The surface that this binder covers on UPF0225 protein GSU1048, a bacterial protein, is a patchwork. Acidic side chains line much of it, a few basic ones interrupt them, and aromatic rings lie between. Any binder here has to match charge in some places and offer greasy or aromatic surface in others.

Target sequence: MTNLCPCGTGKSFGECCEPLVTGARAALTAEELMRSRYTAYTRAEIGYIHDTTHPDHRADFDEKGTREWAESSQWEGLEILATAGGGPADTEGRVEFIARYRDTGGRRTHHELAEFRKVDDAWYFTDGYGIKPQPAVSTKIGRNDPCTCGSGKKYKKCCGA

Starting binder sequence: ESDMEFLIRLIREMAKTEPPDNSFKILNRLRREYPDYDFDVIPQQLRRIWRRIQRGEDLDDLQ

The two are predicted to dock like this:
Amino acid sequence: MTNLCPCGTGKSFGECCEPLVTGARAALTAEELMRSRYTAYTRAEIGYIHDTTHPDHRADFDEKGTREWAESSQWEGLEILATAGGGPADTEGRVEFIARYRDTGGRRTHHELAEFRKVDDAWYFTDGYGIKPQPAVSTKIGRNDPCTCGSGKKYKKCCGA
Amino acid sequence: ESDMEFLIRLIREMAKTEPPDNSFKILNRLRREYPDYDFDVIPQQLRRIWRRIQRGEDLDDLQ
């Protein structure tokens, strides 16, 4: 059975994230680090997530919360949407991604712009920002949105009733 | 009231009533109680806000 890497590169775990998560080598790019951190969540490798967090930002690292998130979630995939910087020659990078998972409350989408910094040839996560949905450009109609039929009523009280 | 002001108010209420013991529980409570509201935060940010509230710090710089 093929042991595909959870991070979605299409490579096996052993050819992709395993060397990073086990400490056999360092990530060469911010994206590679991001993928390895996602894989670490899927495997509850909390120490790796801690150790790849930049030391100046570790005061905000919540080991208990991180472990609970990793262990309580059925991880369904990672999608890298964009990167800015973060290449082998860069010292800073940003990676915008979506991680999808299920928990007792159902399916979840975690959309983040993560920031990374390279110090002494090692990449670290520094901070992240949640990304709001694009409310003006959506093919789905929210319950409280104006109905598309032109009635002036909310969708939930008109065509979605 | 800005989204950040609202978030801080909710976290302060949690601290006074039934304090969660980690930032993932803060996030889950927000999602459970306000399922239609996107707080636009990650657990690291919630941990930072929580720690500052517990220290009695002024959070005006976030608002």

On the target, the acidic residues include Asp60, Asp62, Glu68, Asp103, Glu112 and Asp127, the basic ones Lys64, Arg108 and Lys132, and the aromatic ones Trp69, Tyr101 and Phe125. The binder, a small protein of three helices, meets them mainly with its second and third helices and the loops before each. Every structure and every outcome below is computed, not measured in a laboratory. Each step starts from the baseline, the best design so far.

The first step makes the substitution D21W, in the loop before the binder's second helix. It is predicted to improve binding. Asp21 pairs its charge with target Lys64 but also sits near the like-charged Glu68; Trp21 makes no lasting contact. The binder settles differently, and its Arg31 gains a salt bridge with target Asp103 while its Lys25 loses one with Glu68. The benefit may therefore come from the new placement rather than from tryptophan itself. D21W joins the baseline.

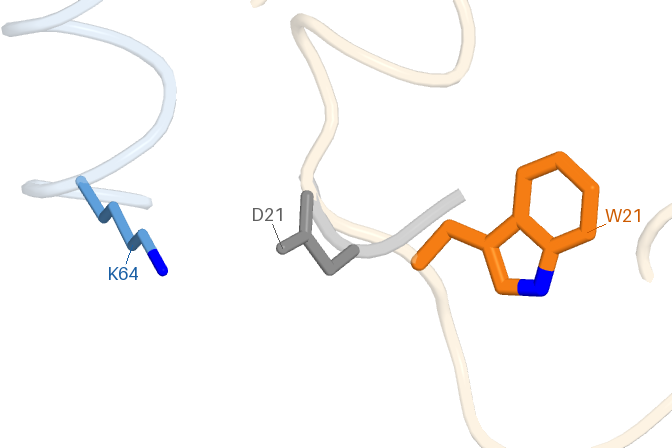
D21W, with the old side chain in gray, the new one in orange and target Lys64 in blue. These views use one predicted model apiece and draw its polar contacts as dashes; the description keeps to bonds found in a majority of the models.

The next step pairs R48Y with R51Y, both on the third helix. Together they are predicted to impair binding severely, and the baseline stands. Arg48 hydrogen-bonds to the backbone of target His57 and Thr126 and forms a salt bridge with Asp127, while Arg51 does the same with Asp60. Tyrosine carries no positive charge to answer these acids, a likely reason for the loss. The model finds no reliable placement for the variant, so its new contacts cannot be read.

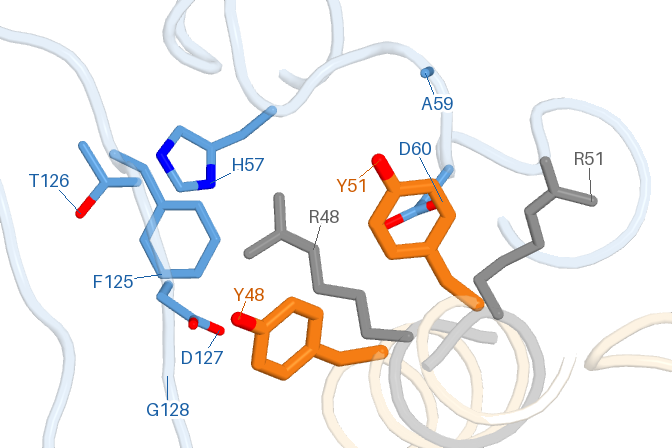
R48Y and R51Y, laid onto the earlier design's pose, near target His57, Asp60, Thr126 and Asp127.

N22L, in the loop before the second helix, comes together with R51V. The pair is predicted to impair binding by a wide margin and is dropped. Asn22 rests against target Gly65 and hydrogen-bonds to Glu68, and Arg51 holds its salt bridge with Asp60. Leucine and valine can offer neither a side-chain hydrogen bond nor a charge, which probably hurts, though the pair does not show which change matters more.

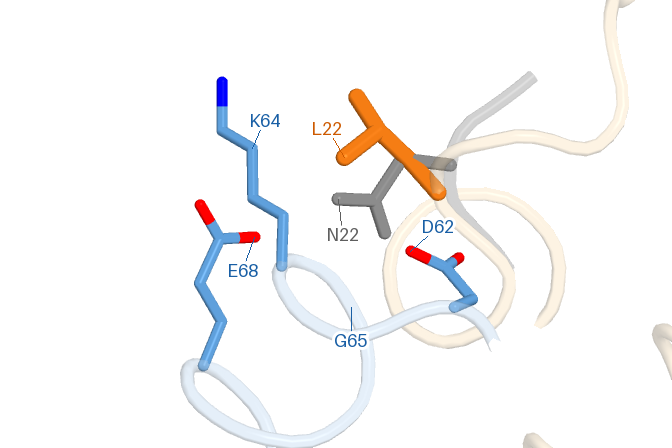
N22L, laid onto the earlier design's pose, near target Asp62, Lys64, Gly65 and Glu68.

In the following step R31I, on the second helix, accompanies D40Y, in the loop before the third. Binding is again predicted to suffer badly, so neither is kept. Arg31 hydrogen-bonds to target Tyr101 and pairs with Asp103, despite the nearby positive charge of Arg108. Asp40 hydrogen-bonds to His110 and to the backbone of His111. Isoleucine cannot replace the arginine's charge, and tyrosine lacks the aspartate's; either loss could contribute.

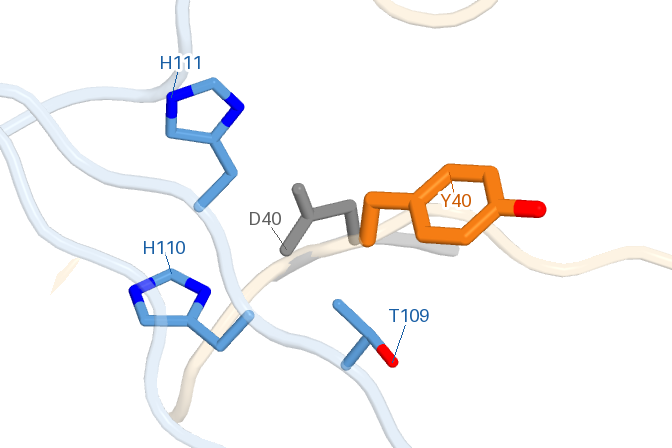
D40Y, laid onto the earlier design's pose, near target Thr109, His110 and His111.

I42S, in the same loop as Asp40, is then tried with L62F, near the binder's tail. The two are predicted to impair binding severely, and the baseline is unchanged. Ile42 lies against target Trp69 and His110, whereas Leu62 only grazes Tyr129. Serine is smaller and more polar than isoleucine, so it probably covers the tryptophan less well, but the pair leaves the blame undivided.

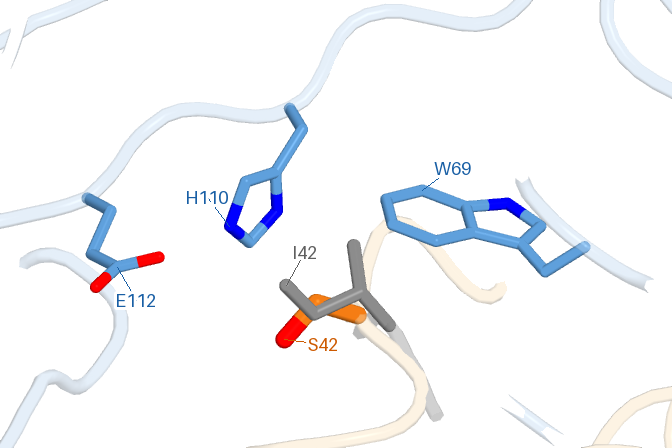
I42S, laid onto the earlier design's pose, near target Trp69, His110 and Glu112.

L62F is next made alone. By itself it is predicted to impair binding, plainly but less drastically than the pair, and it is not adopted. Phe62 loses even the faint touch on target Tyr129, the binder shifts, and Arg48 gives up its hydrogen bond to the backbone of His57. The bulkier ring may not fit at this edge.

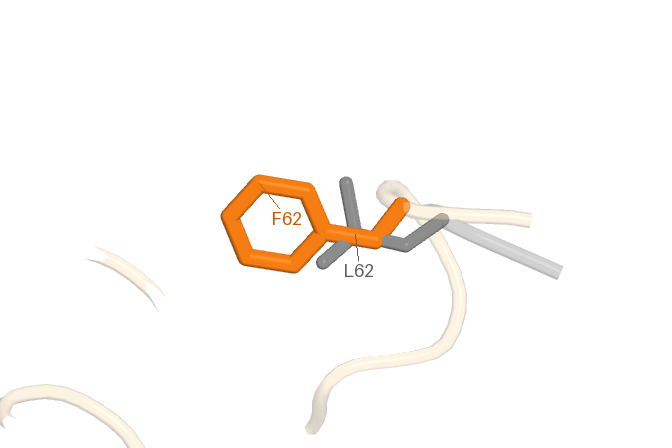
L62F, with the old binder laid onto the new pose and no target residue close enough to draw.

Q45S, on the third helix, is a single substitution. It is predicted to impair binding severely, and Gln45 stays. The glutamine hydrogen-bonds to target Glu112. Serine is also polar but much shorter, so it may fail to reach; with no dependable placement for the variant, that remains a guess.

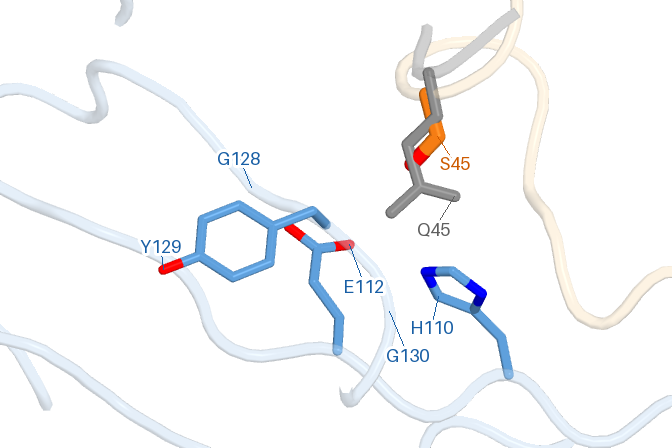
Q45S, laid onto the earlier design's pose, near target His110, Glu112, Gly128, Tyr129 and Gly130.

Y34N changes a loop residue that follows the second helix. It is predicted to improve binding, and Asn34 enters the baseline. Neither tyrosine nor asparagine makes a lasting contact with the target here, so the contacts do not explain the gain.

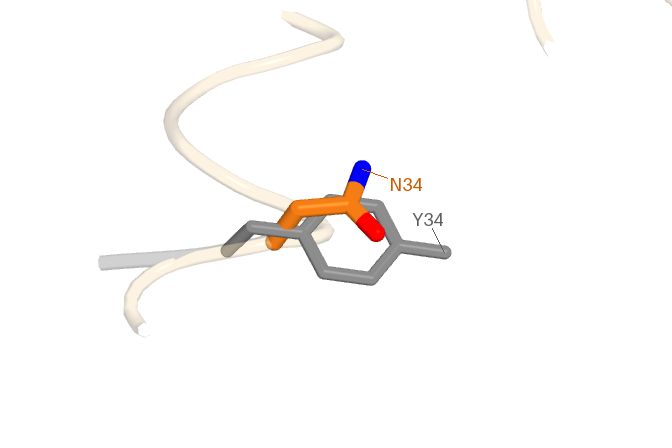
Y34N, with no target residue close enough to draw.

The next step combines N28Q, on the second helix, with R47A, on the third. Together they are predicted to improve binding, and both are carried forward. Residue 28 touches nothing on the target before or after. Arg47 hydrogen-bonds to the backbone of target Asp60 and leans on Asp62; Ala47 merely brushes both. As the binder moves, Ser23 gains contact with Asp62, but Gln45 loses its bond to Glu112 and Arg51 its salt bridge with Asp60. These mixed changes do not account for the improvement, nor do they say which substitution brings it.

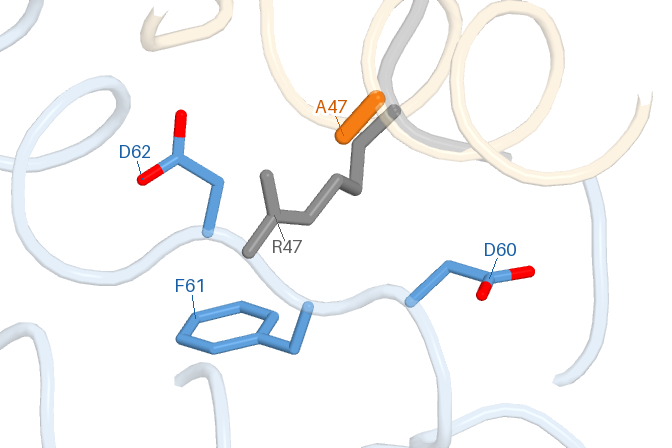
R47A, near target Asp60, Phe61 and Asp62.

K25I, on the second helix, is paired with R51E, on the third. Binding is predicted to be severely impaired, and the baseline holds. Lys25 lightly touches target Glu68, and Arg51 rests against Asp60. Glutamate would put a negative charge beside that aspartate, and isoleucine removes a positive one near Glu68, so both plausibly work against the acidic surface.

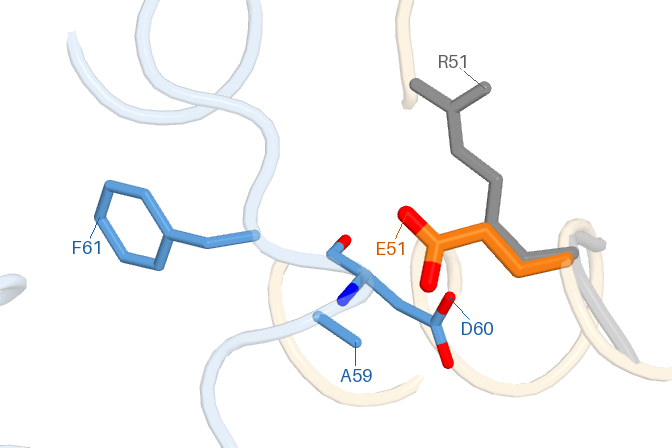
R51E, laid onto the earlier design's pose, near target Ala59, Asp60 and Phe61.

K25R keeps the positive charge at the same position. Predicted binding is essentially unchanged, and lysine is retained. Arg25 forms a salt bridge with target Glu68 where lysine only touches it, yet this brings no overall gain. Either basic side chain seems to suit this acidic neighbor.

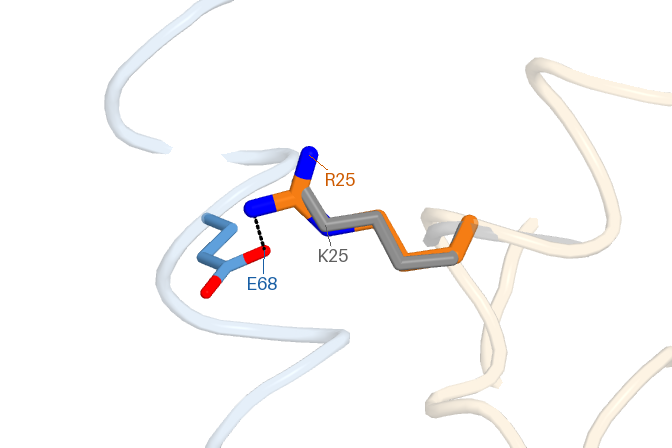
K25R, near target Glu68.

E1D, at the binder's first residue, comes with R52Y, on the third helix. The pair is predicted to impair binding severely and is set aside. None of these side chains, old or new, makes a lasting contact. The binder shifts, however, and Arg48 loses its hydrogen bonds to the backbone of target His57 and Thr126, while Arg51 regains its salt bridge with Asp60. The loss of Arg48's anchoring may explain the result, but the contacts do not show what causes the shift.

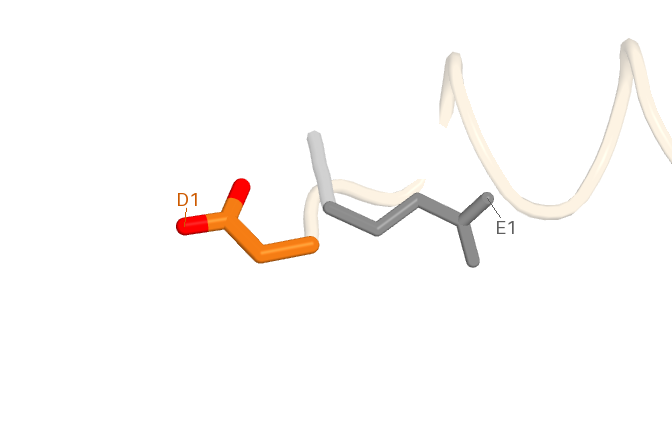
E1D, with no target residue close enough to draw.

D3F, on the first helix, is combined with A47I, on the third. The two are predicted to impair binding, and the baseline remains. Asp3 forms a salt bridge with target Lys132, while Phe3 only skims Gln134. Ile47 presses on Asp60 more than alanine does, a poor match of greasy and charged surfaces. Arg48 again loses its bonds to the backbone of His57 and Thr126, a probable part of the cost.

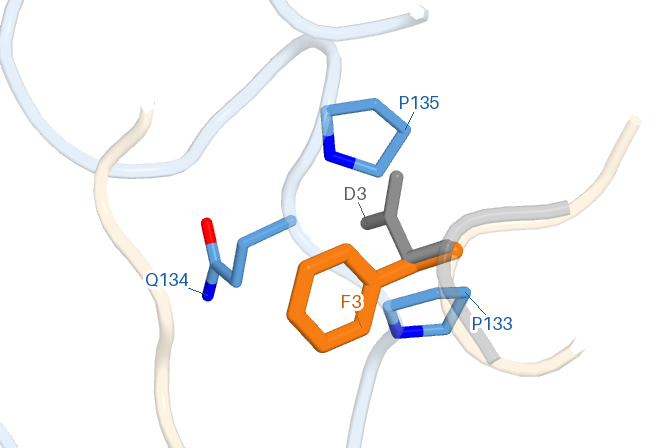
D3F, with the old binder laid onto the new pose, near target Pro133, Gln134 and Pro135.

F24Y, on the second helix, adds a hydroxyl group to an aromatic ring. Predicted binding hardly changes, and phenylalanine stays. Both rings lie against target Gly65, Glu68, Trp69 and Ser72, so aromatic character is probably what counts here.

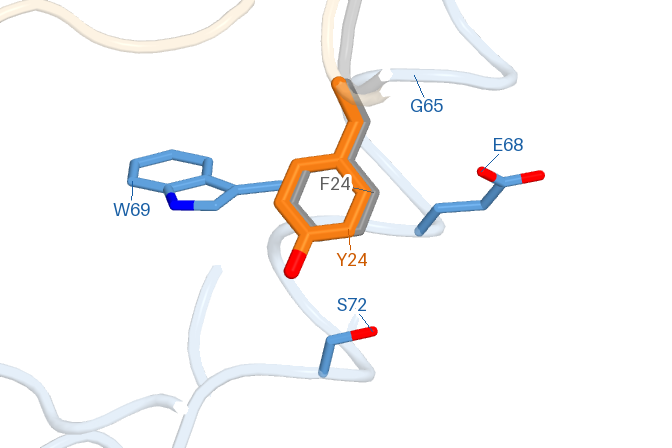
F24Y, near target Gly65, Glu68, Trp69 and Ser72.

D40L tests position 40 alone. It is predicted to impair binding severely, and Asp40 is kept. The aspartate's hydrogen bonds to target His110 and the backbone of His111 vanish, and Leu40 instead lies against Gly130 and Lys132. Ile42 also leaves Trp69, and Arg48 leaves the backbone of His57 and Thr126. Leucine cannot replace the aspartate's polar contacts, a likely cause.

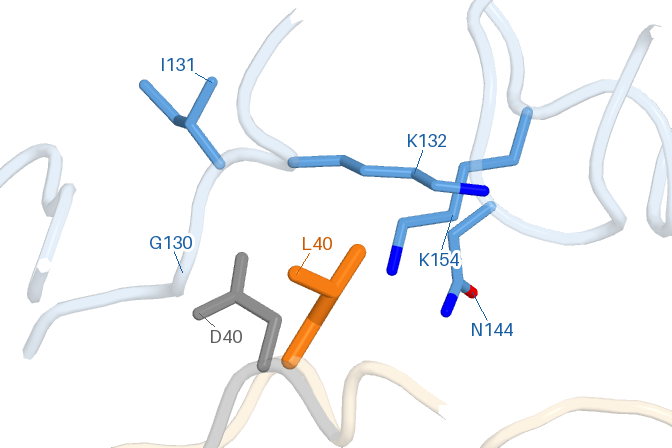
D40L, with the old binder laid onto the new pose, near target Gly130, Ile131, Lys132, Asn144 and Lys154.

S23K, at the start of the second helix, is made with Q63E, at the binder's last residue. Together they are predicted to impair binding severely, and neither is adopted. Ser23 bonds to target Asp62 through both its backbone and its side chain, while Gln63 touches nothing. Lysine's charge could suit Asp62, so its greater size is the likelier problem, if this position is at fault.

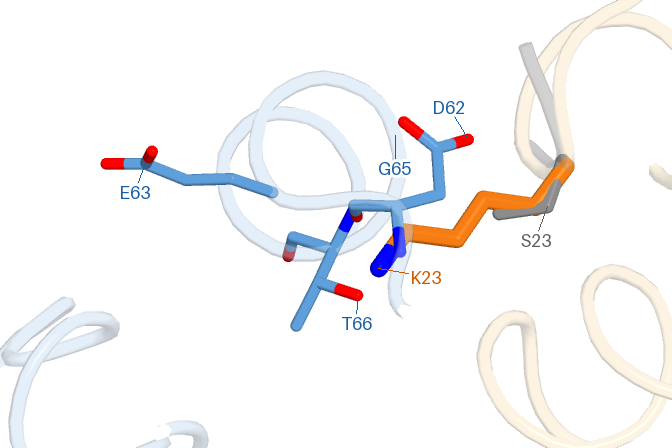
S23K, laid onto the earlier design's pose, near target Asp62, Glu63, Gly65 and Thr66.

D3P revisits the first helix alone. Predicted binding stays about level, and Asp3 is retained. Pro3 loses the salt bridge with target Lys132 and makes no lasting contact in its place. That contact therefore appears to contribute little.

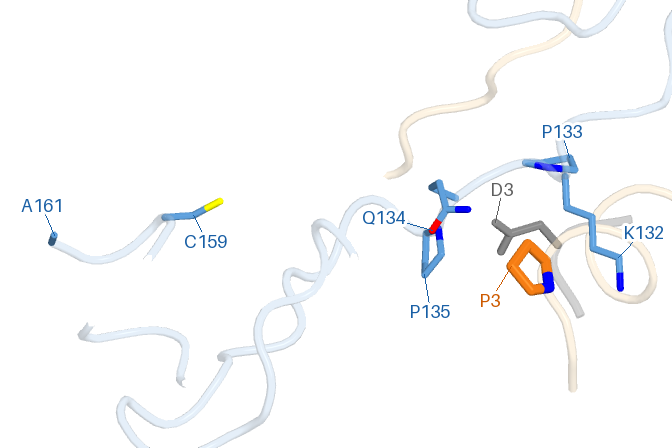
D3P, near target Lys132, Pro133, Gln134, Pro135, Cys159 and Ala161.

W21D restores the original loop residue while Q44F changes the start of the third helix. The pair is predicted to improve binding, and both enter the baseline. Residue 21 makes no lasting contact in either form. Gln44 only skims a group of target residues that includes Tyr41, Thr53, Phe61 and Phe125, while Phe44 presses firmly on the last three. An aromatic ring suits these aromatic neighbors, so Q44F is the likelier source of the gain, though the pair does not prove it.

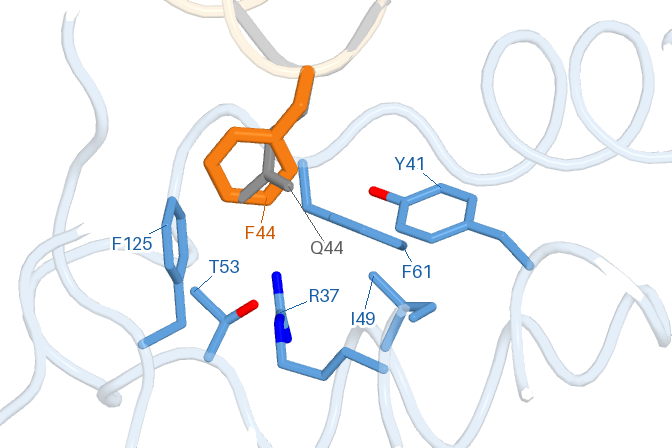
Q44F, near target Arg37, Tyr41, Ile49, Thr53, Phe61 and Phe125.

F24Y is tried again on this new baseline. Predicted binding is once more about the same, and Phe24 remains. The ring keeps its contacts with target Gly65, Glu68, Trp69 and Ser72, so the added hydroxyl again seems neutral.

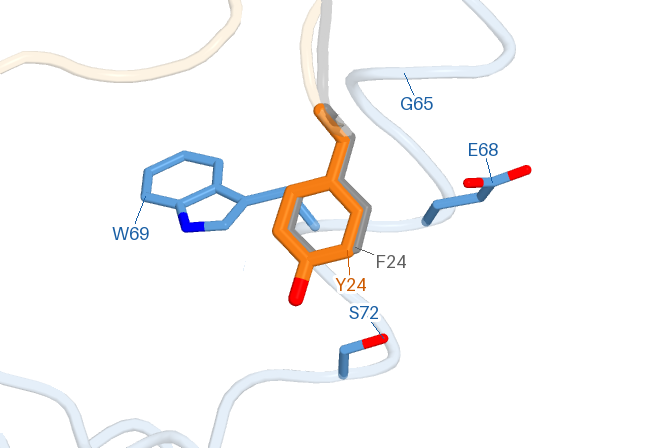
F24Y on the newer baseline, near target Gly65, Glu68, Trp69 and Ser72.

The overall best design is thus the baseline that carries N28Q, Y34N, Q44F and R47A, with Asp21 as at the start. It is predicted to bind far better than the starting design, though whether it binds in reality is unknown.

Best binder sequence: ESDMEFLIRLIREMAKTEPPDNSFKILQRLRRENPDYDFDVIPFQLARIWRRIQRGEDLDDLQ

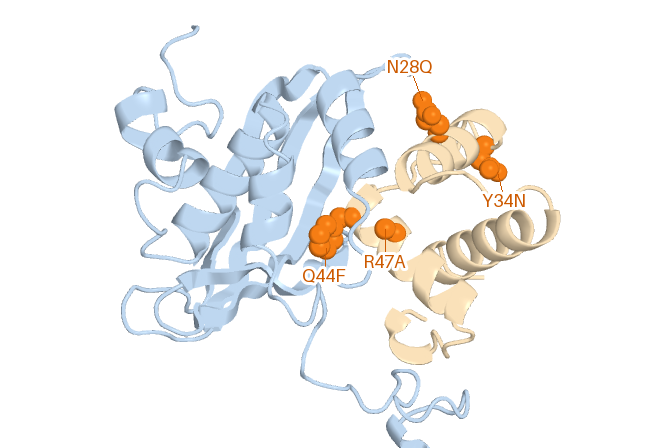
The whole complex, with the target in pale blue, the binder in pale orange and the side chains that differ from the start as orange spheres.

What the predictions favor on this target is a binder that answers its acids with basic side chains and its rings with greasy ones. On the third helix, Arg48 reaches His57, Thr126 and Asp127, and Arg51 meets Asp60. Tyrosine at both positions, and valine or glutamate at 51, appear only in failing pairs, so the case for long, positive side chains is strong but not isolated. Arg31, facing Tyr101 and Asp103, rests on one such pair. Position 25, beside Glu68, accepts lysine or arginine.

Position 40 gives the clearest lesson: it wants aspartate for His110 and His111, since leucine alone is predicted to be very costly. Position 24 wants an aromatic ring against Trp69, position 44 probably one against Phe61 and Phe125, and position 42 probably a greasy side chain. Positions 22 and 23 seem to want small or modest polar residues near Glu68 and Asp62. Gln45 is best left alone, although its bond to Glu112 is absent from the better designs.

Not every contact earns its place. The salt bridge from Asp3 to Lys132 looks dispensable, and alanine is acceptable at 47. The predictions advise against phenylalanine at 62, and more tentatively against greasy residues at 22, 31 and 51, negative charge facing Asp60, and any change that dislodges Arg48.